Client: A tyrosine sits midway along the strand my binder is meant to pair with. The target is a DUF922 domain-containing protein from Flavobacteriaceae: MTKLFIIVTFLLCIQSNAQEFTWNENRQLKWEDFQGEPDEKSNAAAVTASGITFSYSLEKSSVHGVTDFSTKALAHFYPEHSWRKKDVVNSHILKHEQFHFNITELNVRYFREQISKLKVSSKIAKQLDALLKQANIDLEKMQRLYDAESNYSINKAEQQKWVDFVNKELKRLEIYKFK

My starting design is a 72-residue minibinder: MPDEREVTAVIFFQLRGIRVLARGTARPDGRIVDVEAEAPPAEEVDLDDPENRAIAERVKDRALAEVLERLR

Co-folded model of the target and the binder:
């Protein structure tokens, strides 16, 4: 009993660090997830760093060429690159930051949809690289457009339009949720 | 005729522009050989930055694990 307590306490201290994590509908962001050094020169109260983590593997046979491929695309939040200014605890700001992460998930689902149209061929690596490049372009554009149109979530009517759009699209693309 | 299998795994960590490639080969007798990973080119990512180095090492380990899993 006593030795088990010691082991658990040590592991919990190790587990408190900063590894990226995948978007999950059952795991909302908390201010404790924002572990990066704030940029005090920025006007922003907080910044969400998130993006697409993408991997693929190809199997080649010496006889048959490319015989298989598989992919994994994830929306990741990066705690050590996400930050908040001192004493930021406002839940409206946290919801804005959560919404940036929701946009990242939406764009990963669009990307998974595009990948699903590809077939095994000698060109698969070039096709996957091109799809990832386009997905990152589209993600950056949508993130910037959201802040511009909603005035960083301050414009309530535009914010609501964005919330409705993203939630509807996430539901429509539920088949492309990470399994 | 022996049929070798080569697996290539590529991982992109978009935040820093880090791209890691790992590969390995299963010989016909089942031995896994030539397992290696490539670091990002210096002109694309500053690996003197300790944070970029730590991320690249984590991503390299993940890519190598995927190659080994698929070859087994």
């Amino acid at each position: 009993m006593t030795k088990l307590f010691i082991i658990v306490t040590f592991l919990l201290c190790i587990q408190s660090n900063a590894q990226e994590f995948t978007w999950n509908e059952n795991r909302q962001l908390k201010w404790e997830d924002f572990q990066g050094e704030p940029d005090e020169k920025s006007n922003a109260a907080a910044v969400t760093a998130s993006g697409i983590t993408f991997s693929y593997s190809l199997e080649k046979s010496s006889v048959h060429g490319v015989t298989d491929f598989s992919t994994k695309a994830l929306a990741h939040f990066y705690p050590e690159h996400s930050w908040r200014k001192k004493d930021v605890v406002n839940s409206h700001i946290l919801k804005h930051e959560q919404f940036h992460f929701n946009i990242t998930e939406l764009n990963v689902r669009y990307f998974r949809e595009q990948i699903s149209k590809l077939k095994v061929s000698s060109k698969i690596a070039k096709q996957l690289d091109a799809l990832l490049k386009q997905a990152n372009i589209d993600l950056e554009k949508m993130q910037r457009l959201y802040d511009a149109e909603s005035n960083y979530s301050i414009n309530k009517a535009e914010q609501q339009k964005w919330v409705d759009f993203v939630n509807k699209e996430l539901k429509r693309l539920e088949i492309y949720k990470f399994k | 005729m022996p049929d070798e299998r080569e697996v290539t795994a590529v991982i992109f960590f978009q935040l820093r522009g880090i791209r890691v490639l790992a590969r390995g080969t299963a010989r016909p007798d089942g031995r896994i050989v030539d397992v290696e990973a490539e670091a990002p080119p210096a002109e694309e990512v500053d690996l003197d930055d300790p944070e970029n180095r730590a991320i690249a090492e984590r991503v390299k380990d993940r890519a190598l694990a995927e190659v080994l899993e698929r070859l087994r």

Consultant: That is target Y56. The binder's first strand runs alongside it, backbone to backbone, while its helix lies over the neighbouring sheet. Every structure and binding effect here comes from computation, not measurement.

Client: Does A9D, on the binder's strand, impair binding?

Consultant: Yes, predicted binding is impaired. Alanine only grazes target Y56 and S57. Aspartate hydrogen-bonds to S57, but binder V7 loses touch with target E59, and binder R58 loses its salt bridge to target E20. A charge may be hard to accommodate here.

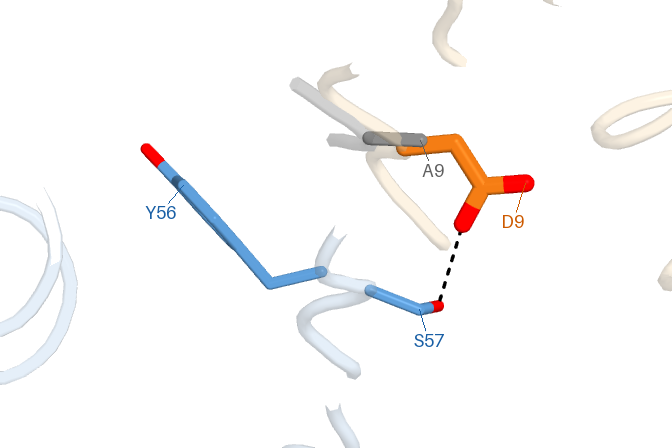
A9D beside target Y56 and S57, with the old side chain gray, the new one orange and target residues blue. The close-ups each come from a single predicted structure, whose polar contacts are dashed; a bond that most other predictions lack is treated as absent in the text.

Client: How would you classify E66F, on the helix: binding increased, decreased or unchanged?

Consultant: Decreased, in the prediction. Glutamate lightly brushes target S55, S57 and S70. Phenylalanine rests against target T53 and S55, but binder I11 loses S55, and a backbone bond between binder E4 and target S62 disappears. The ring may crowd the paired strands.

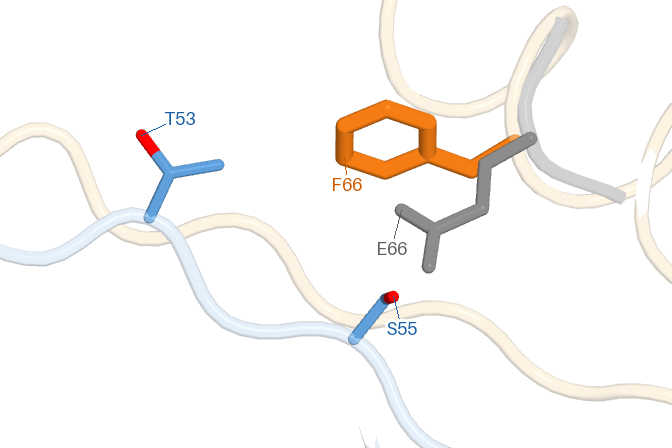
E66F near target T53 and S55, with the old binder laid onto the new pose.

Client: Does E66D strengthen binding?

Consultant: No, modelled binding stays about the same. The shorter acid keeps the charge and just skims target S55, so little seems to be at stake. The starting design remains the baseline.

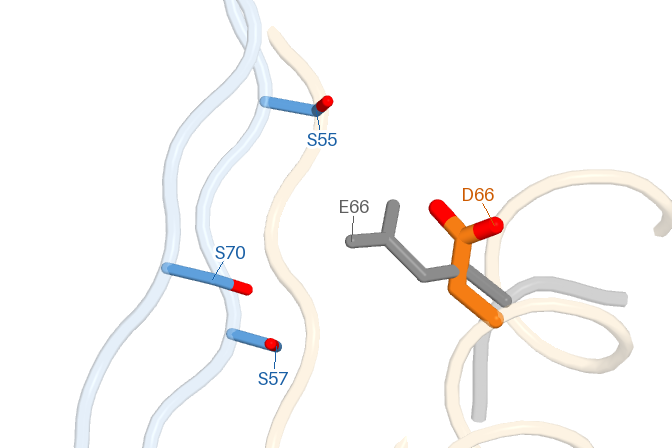
E66D with target S55, S57 and S70.

Client: Quick check on F12I, on the strand: gain, loss or wash?

Consultant: A predicted gain, and it becomes the baseline. Phenylalanine lies against target F54, Y56 and L132. Isoleucine keeps only the L132 packing and the backbone bond to F54. However, binder R19 now hydrogen-bonds to target Y56 and pairs with target D129, so the smaller hydrophobe may give that arginine room.

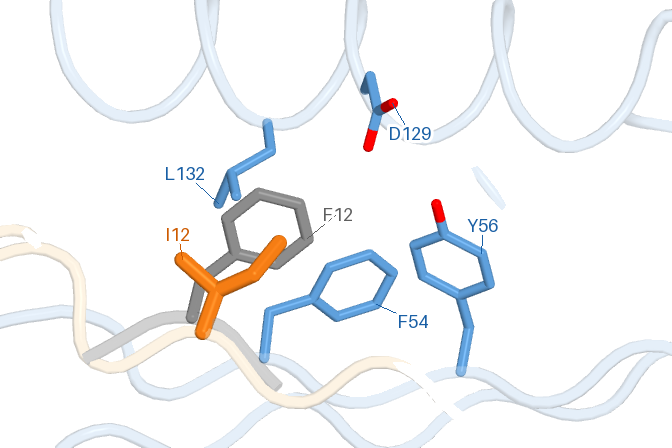
F12I among target F54, Y56, D129 and L132.

Client: I'm curious whether A9I holds the target more firmly than this baseline does.

Consultant: No, less firmly, as computed. Isoleucine makes no more of target Y56 and S57 than alanine does, while binder R5 and V7 lose their contacts with target E59. Since aspartate also fares worse, I infer that this strand position prefers something small.

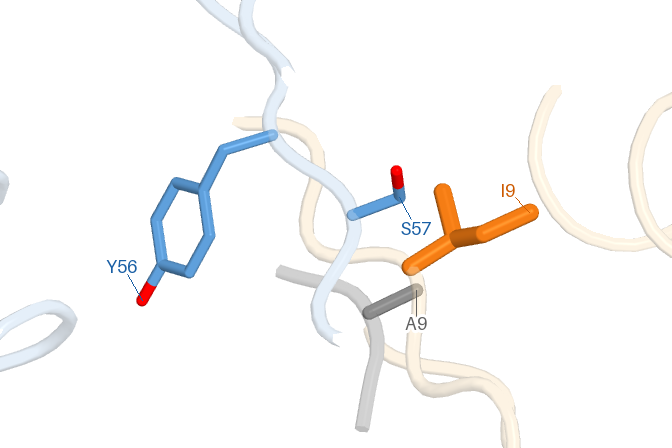
A9I beside target Y56 and S57.

Client: Does the helix swap R58L impair binding?

Consultant: Yes, the predicted loss is large. Arginine forms a salt bridge with target E20, which leucine gives up to lean on target H81. Binder F13 also loses E20, and binder R16 its hydrogen bond to H81. This region, with acidic target E20 and E80, seems to want a long, positive side chain.

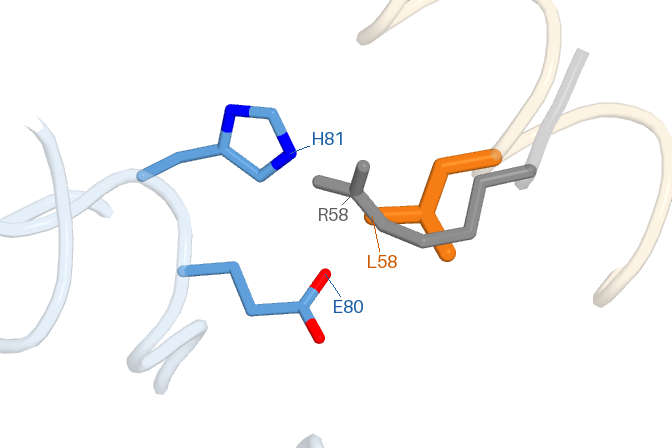
R58L near target E80 and H81, with the old binder laid onto the new pose.

Client: Is binding increased, decreased or unchanged with V7M?

Consultant: Decreased, by the computation. Valine sits against target E59, whereas methionine reaches toward target S57. New salt bridges appear on the helix, but binder R16 and R19 lose hydrogen bonds to target H81 and Y56. Branched valine may simply support the strand better.

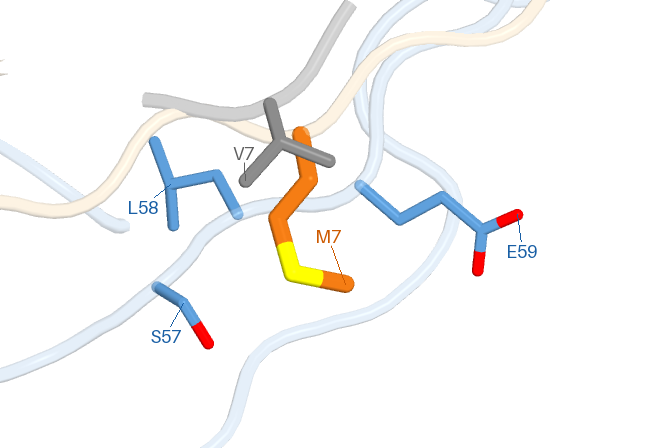
V7M alongside target S57, L58 and E59.

Client: Does R70K, near the end of the helix, strengthen binding?

Consultant: No, it is expected to get much weaker. Arginine hydrogen-bonds to target S57 and S70 and forms salt bridges with target E59 and D68. Lysine retains the charge but hardly reaches the sheet, and binder F13 loses target E20 and Y78. The damage may reflect that wider shift as much as the local bonds.

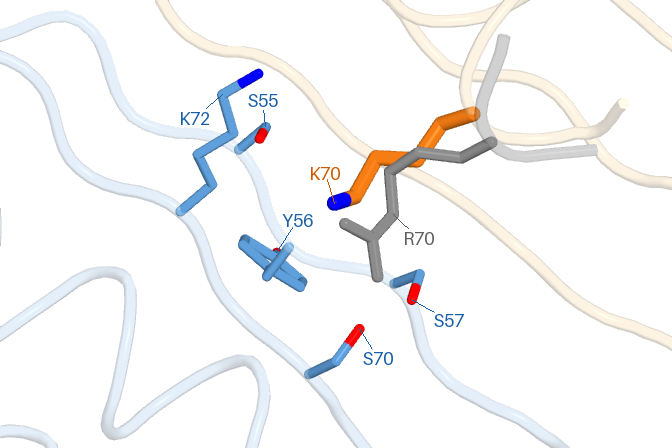
R70K over target S55, Y56, S57, S70 and K72, with the old binder laid onto the new pose.

Client: And V10K, on the strand: gain, loss or wash?

Consultant: A modelled loss. Lysine preserves valine's backbone bond and packing with target Y56, and adds a salt bridge to target D129. Binder R19, though, loses its bonds to both, suggesting that lysine merely competes for partners already engaged.

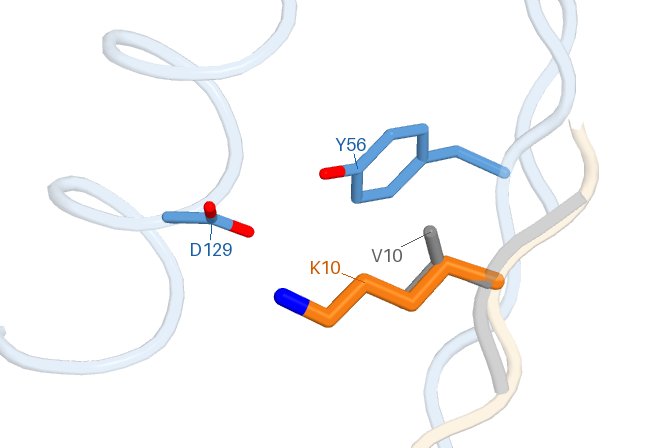
V10K with target Y56 and D129.

Client: Would I11T leave the target more firmly bound than the baseline, which still carries only F12I?

Consultant: Yes, more firmly in the prediction, so it is carried forward. Isoleucine only rests on target S55, while threonine also hydrogen-bonds to it and keeps the branching that suits a strand. The pairing extends too, with binder Q14 bonding to the backbone of target I52. A hydroxyl appears better matched to this serine-rich surface.

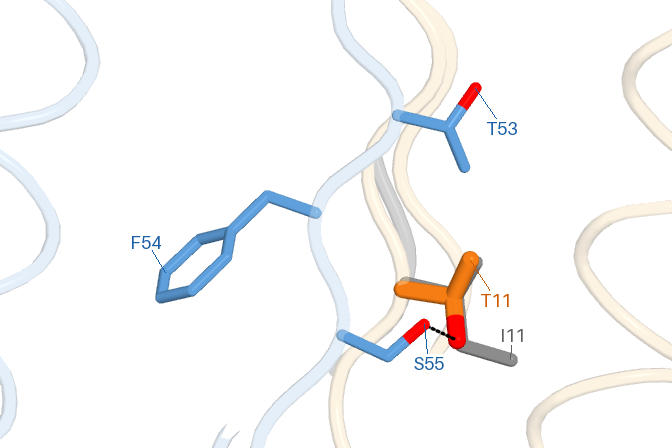
I11T beside target T53, F54 and S55.

Client: On that new baseline, does E66D impair binding?

Consultant: No, computed binding is left intact. In this round glutamate touches target S55 and forms a salt bridge with target K72. Aspartate keeps the bridge and hydrogen-bonds to S55. Either acid seems to serve, and the baseline keeps glutamate.

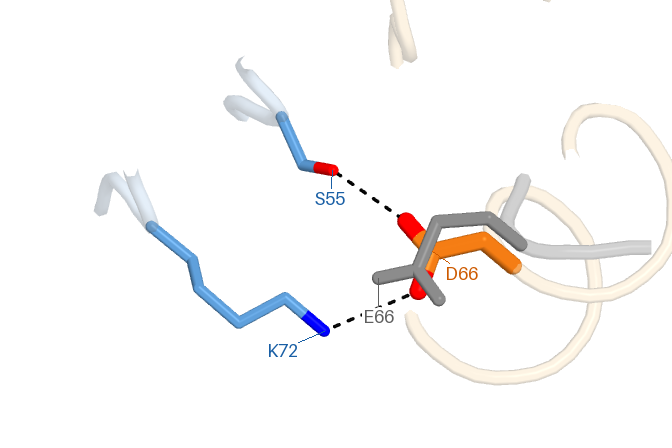
E66D with target S55 and K72.

Client: How do you classify R5H, early in the strand: increased, decreased or unchanged?

Consultant: Unchanged, as modelled. Arginine's salt bridge to target E59 becomes a hydrogen bond from histidine, which also nestles against target S61. That looks like an even trade, and arginine stays.

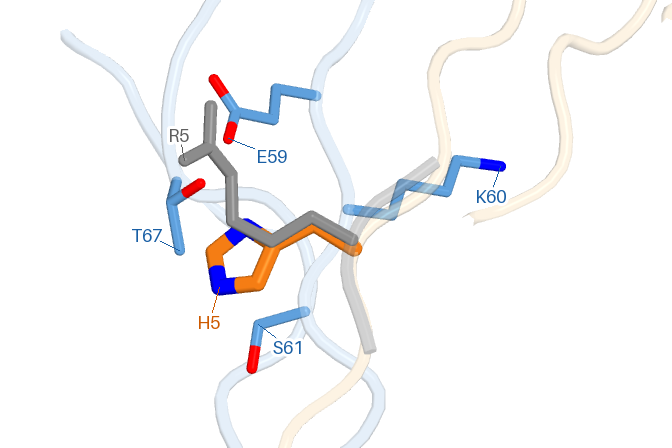
R5H among target E59, K60, S61 and T67.

Client: Does V59L, on the helix, strengthen binding?

Consultant: Yes, it is predicted to, and it joins the baseline. Valine scarcely reaches target Y78, whereas leucine settles against the ring. The extra carbon probably closes a gap with hydrophobic contact.

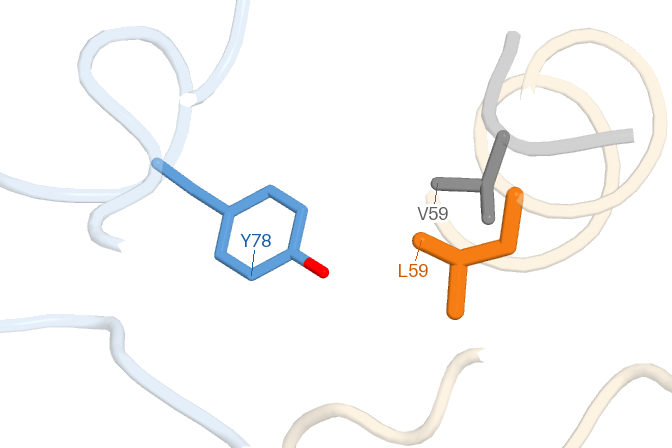
V59L beside target Y78.

Client: What about R70E: gain, loss or wash?

Consultant: A computed wash, so arginine stays. Glutamate gives up hydrogen bonds to target S57 and S70 and packing against target S55 and Y56. In this baseline arginine sits near positive target K72, so relief from repulsion might compensate. The baselines differ, but the contacts don't fully explain why lysine costs so much and glutamate so little.

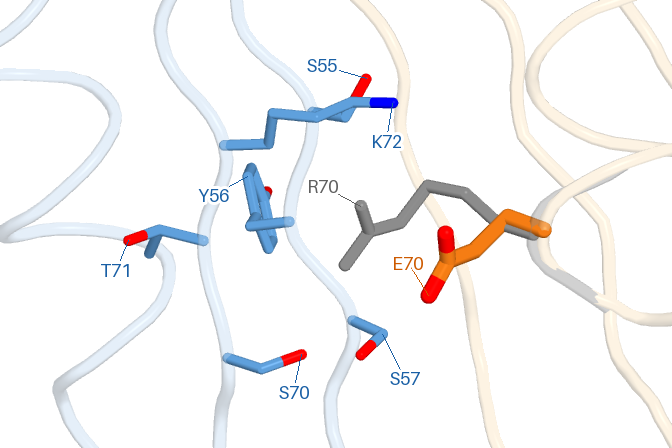
R70E over target S55, Y56, S57, S70, T71 and K72.

Client: I'd like your view on whether V10A holds the target more firmly than the baseline.

Consultant: No, about as firmly, by prediction, and valine is retained. Alanine keeps both the backbone bond and the packing with target Y56, and binder T8 gains contact with target K60. Valine's extra bulk appears dispensable.

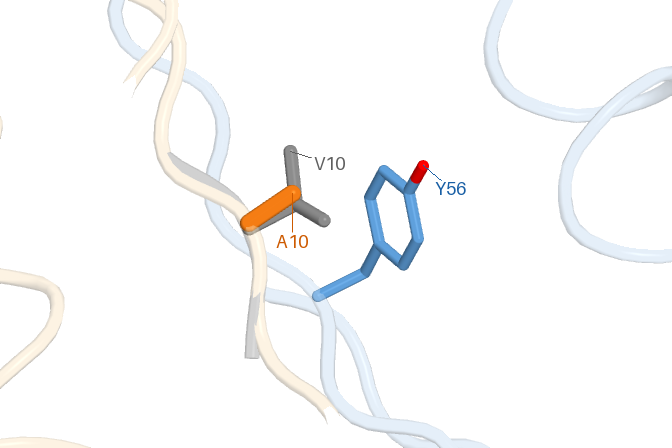
V10A beside target Y56.

Client: Which design comes out best overall?

Consultant: The one carrying I11T/F12I/V59L, predicted to bind far better than the start: MPDEREVTAVTIFQLRGIRVLARGTARPDGRIVDVEAEAPPAEEVDLDDPENRAIAERLKDRALAEVLERLR

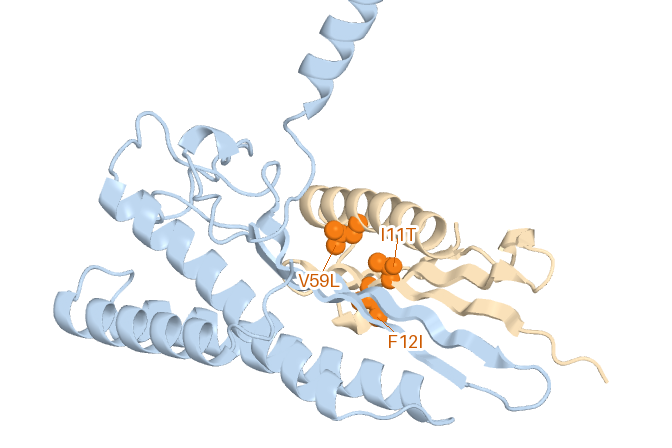
The final complex, with the target pale blue, the binder pale orange and the I11T/F12I/V59L side chains as orange spheres.

Client: So what does this target want from a binder?

Consultant: The predictions favor a strand whose even positions, 4 through 14, pair with the target backbone from S62 to I52. Along it they prefer valine at 7, alanine at 9, a small nonpolar residue at 10, threonine at 11 for target S55, and isoleucine at 12 against target L132. On the helix, they favor arginine at 58 near target E20 and E80, and leucine at 59 against target Y78. Either acid serves at binder position 66, and arginine or histidine at 5.

They weigh against aspartate or isoleucine at 9, methionine at 7, lysine at 10 or 70, leucine at 58 and phenylalanine at 66. Judge any new contact together with what it displaces elsewhere.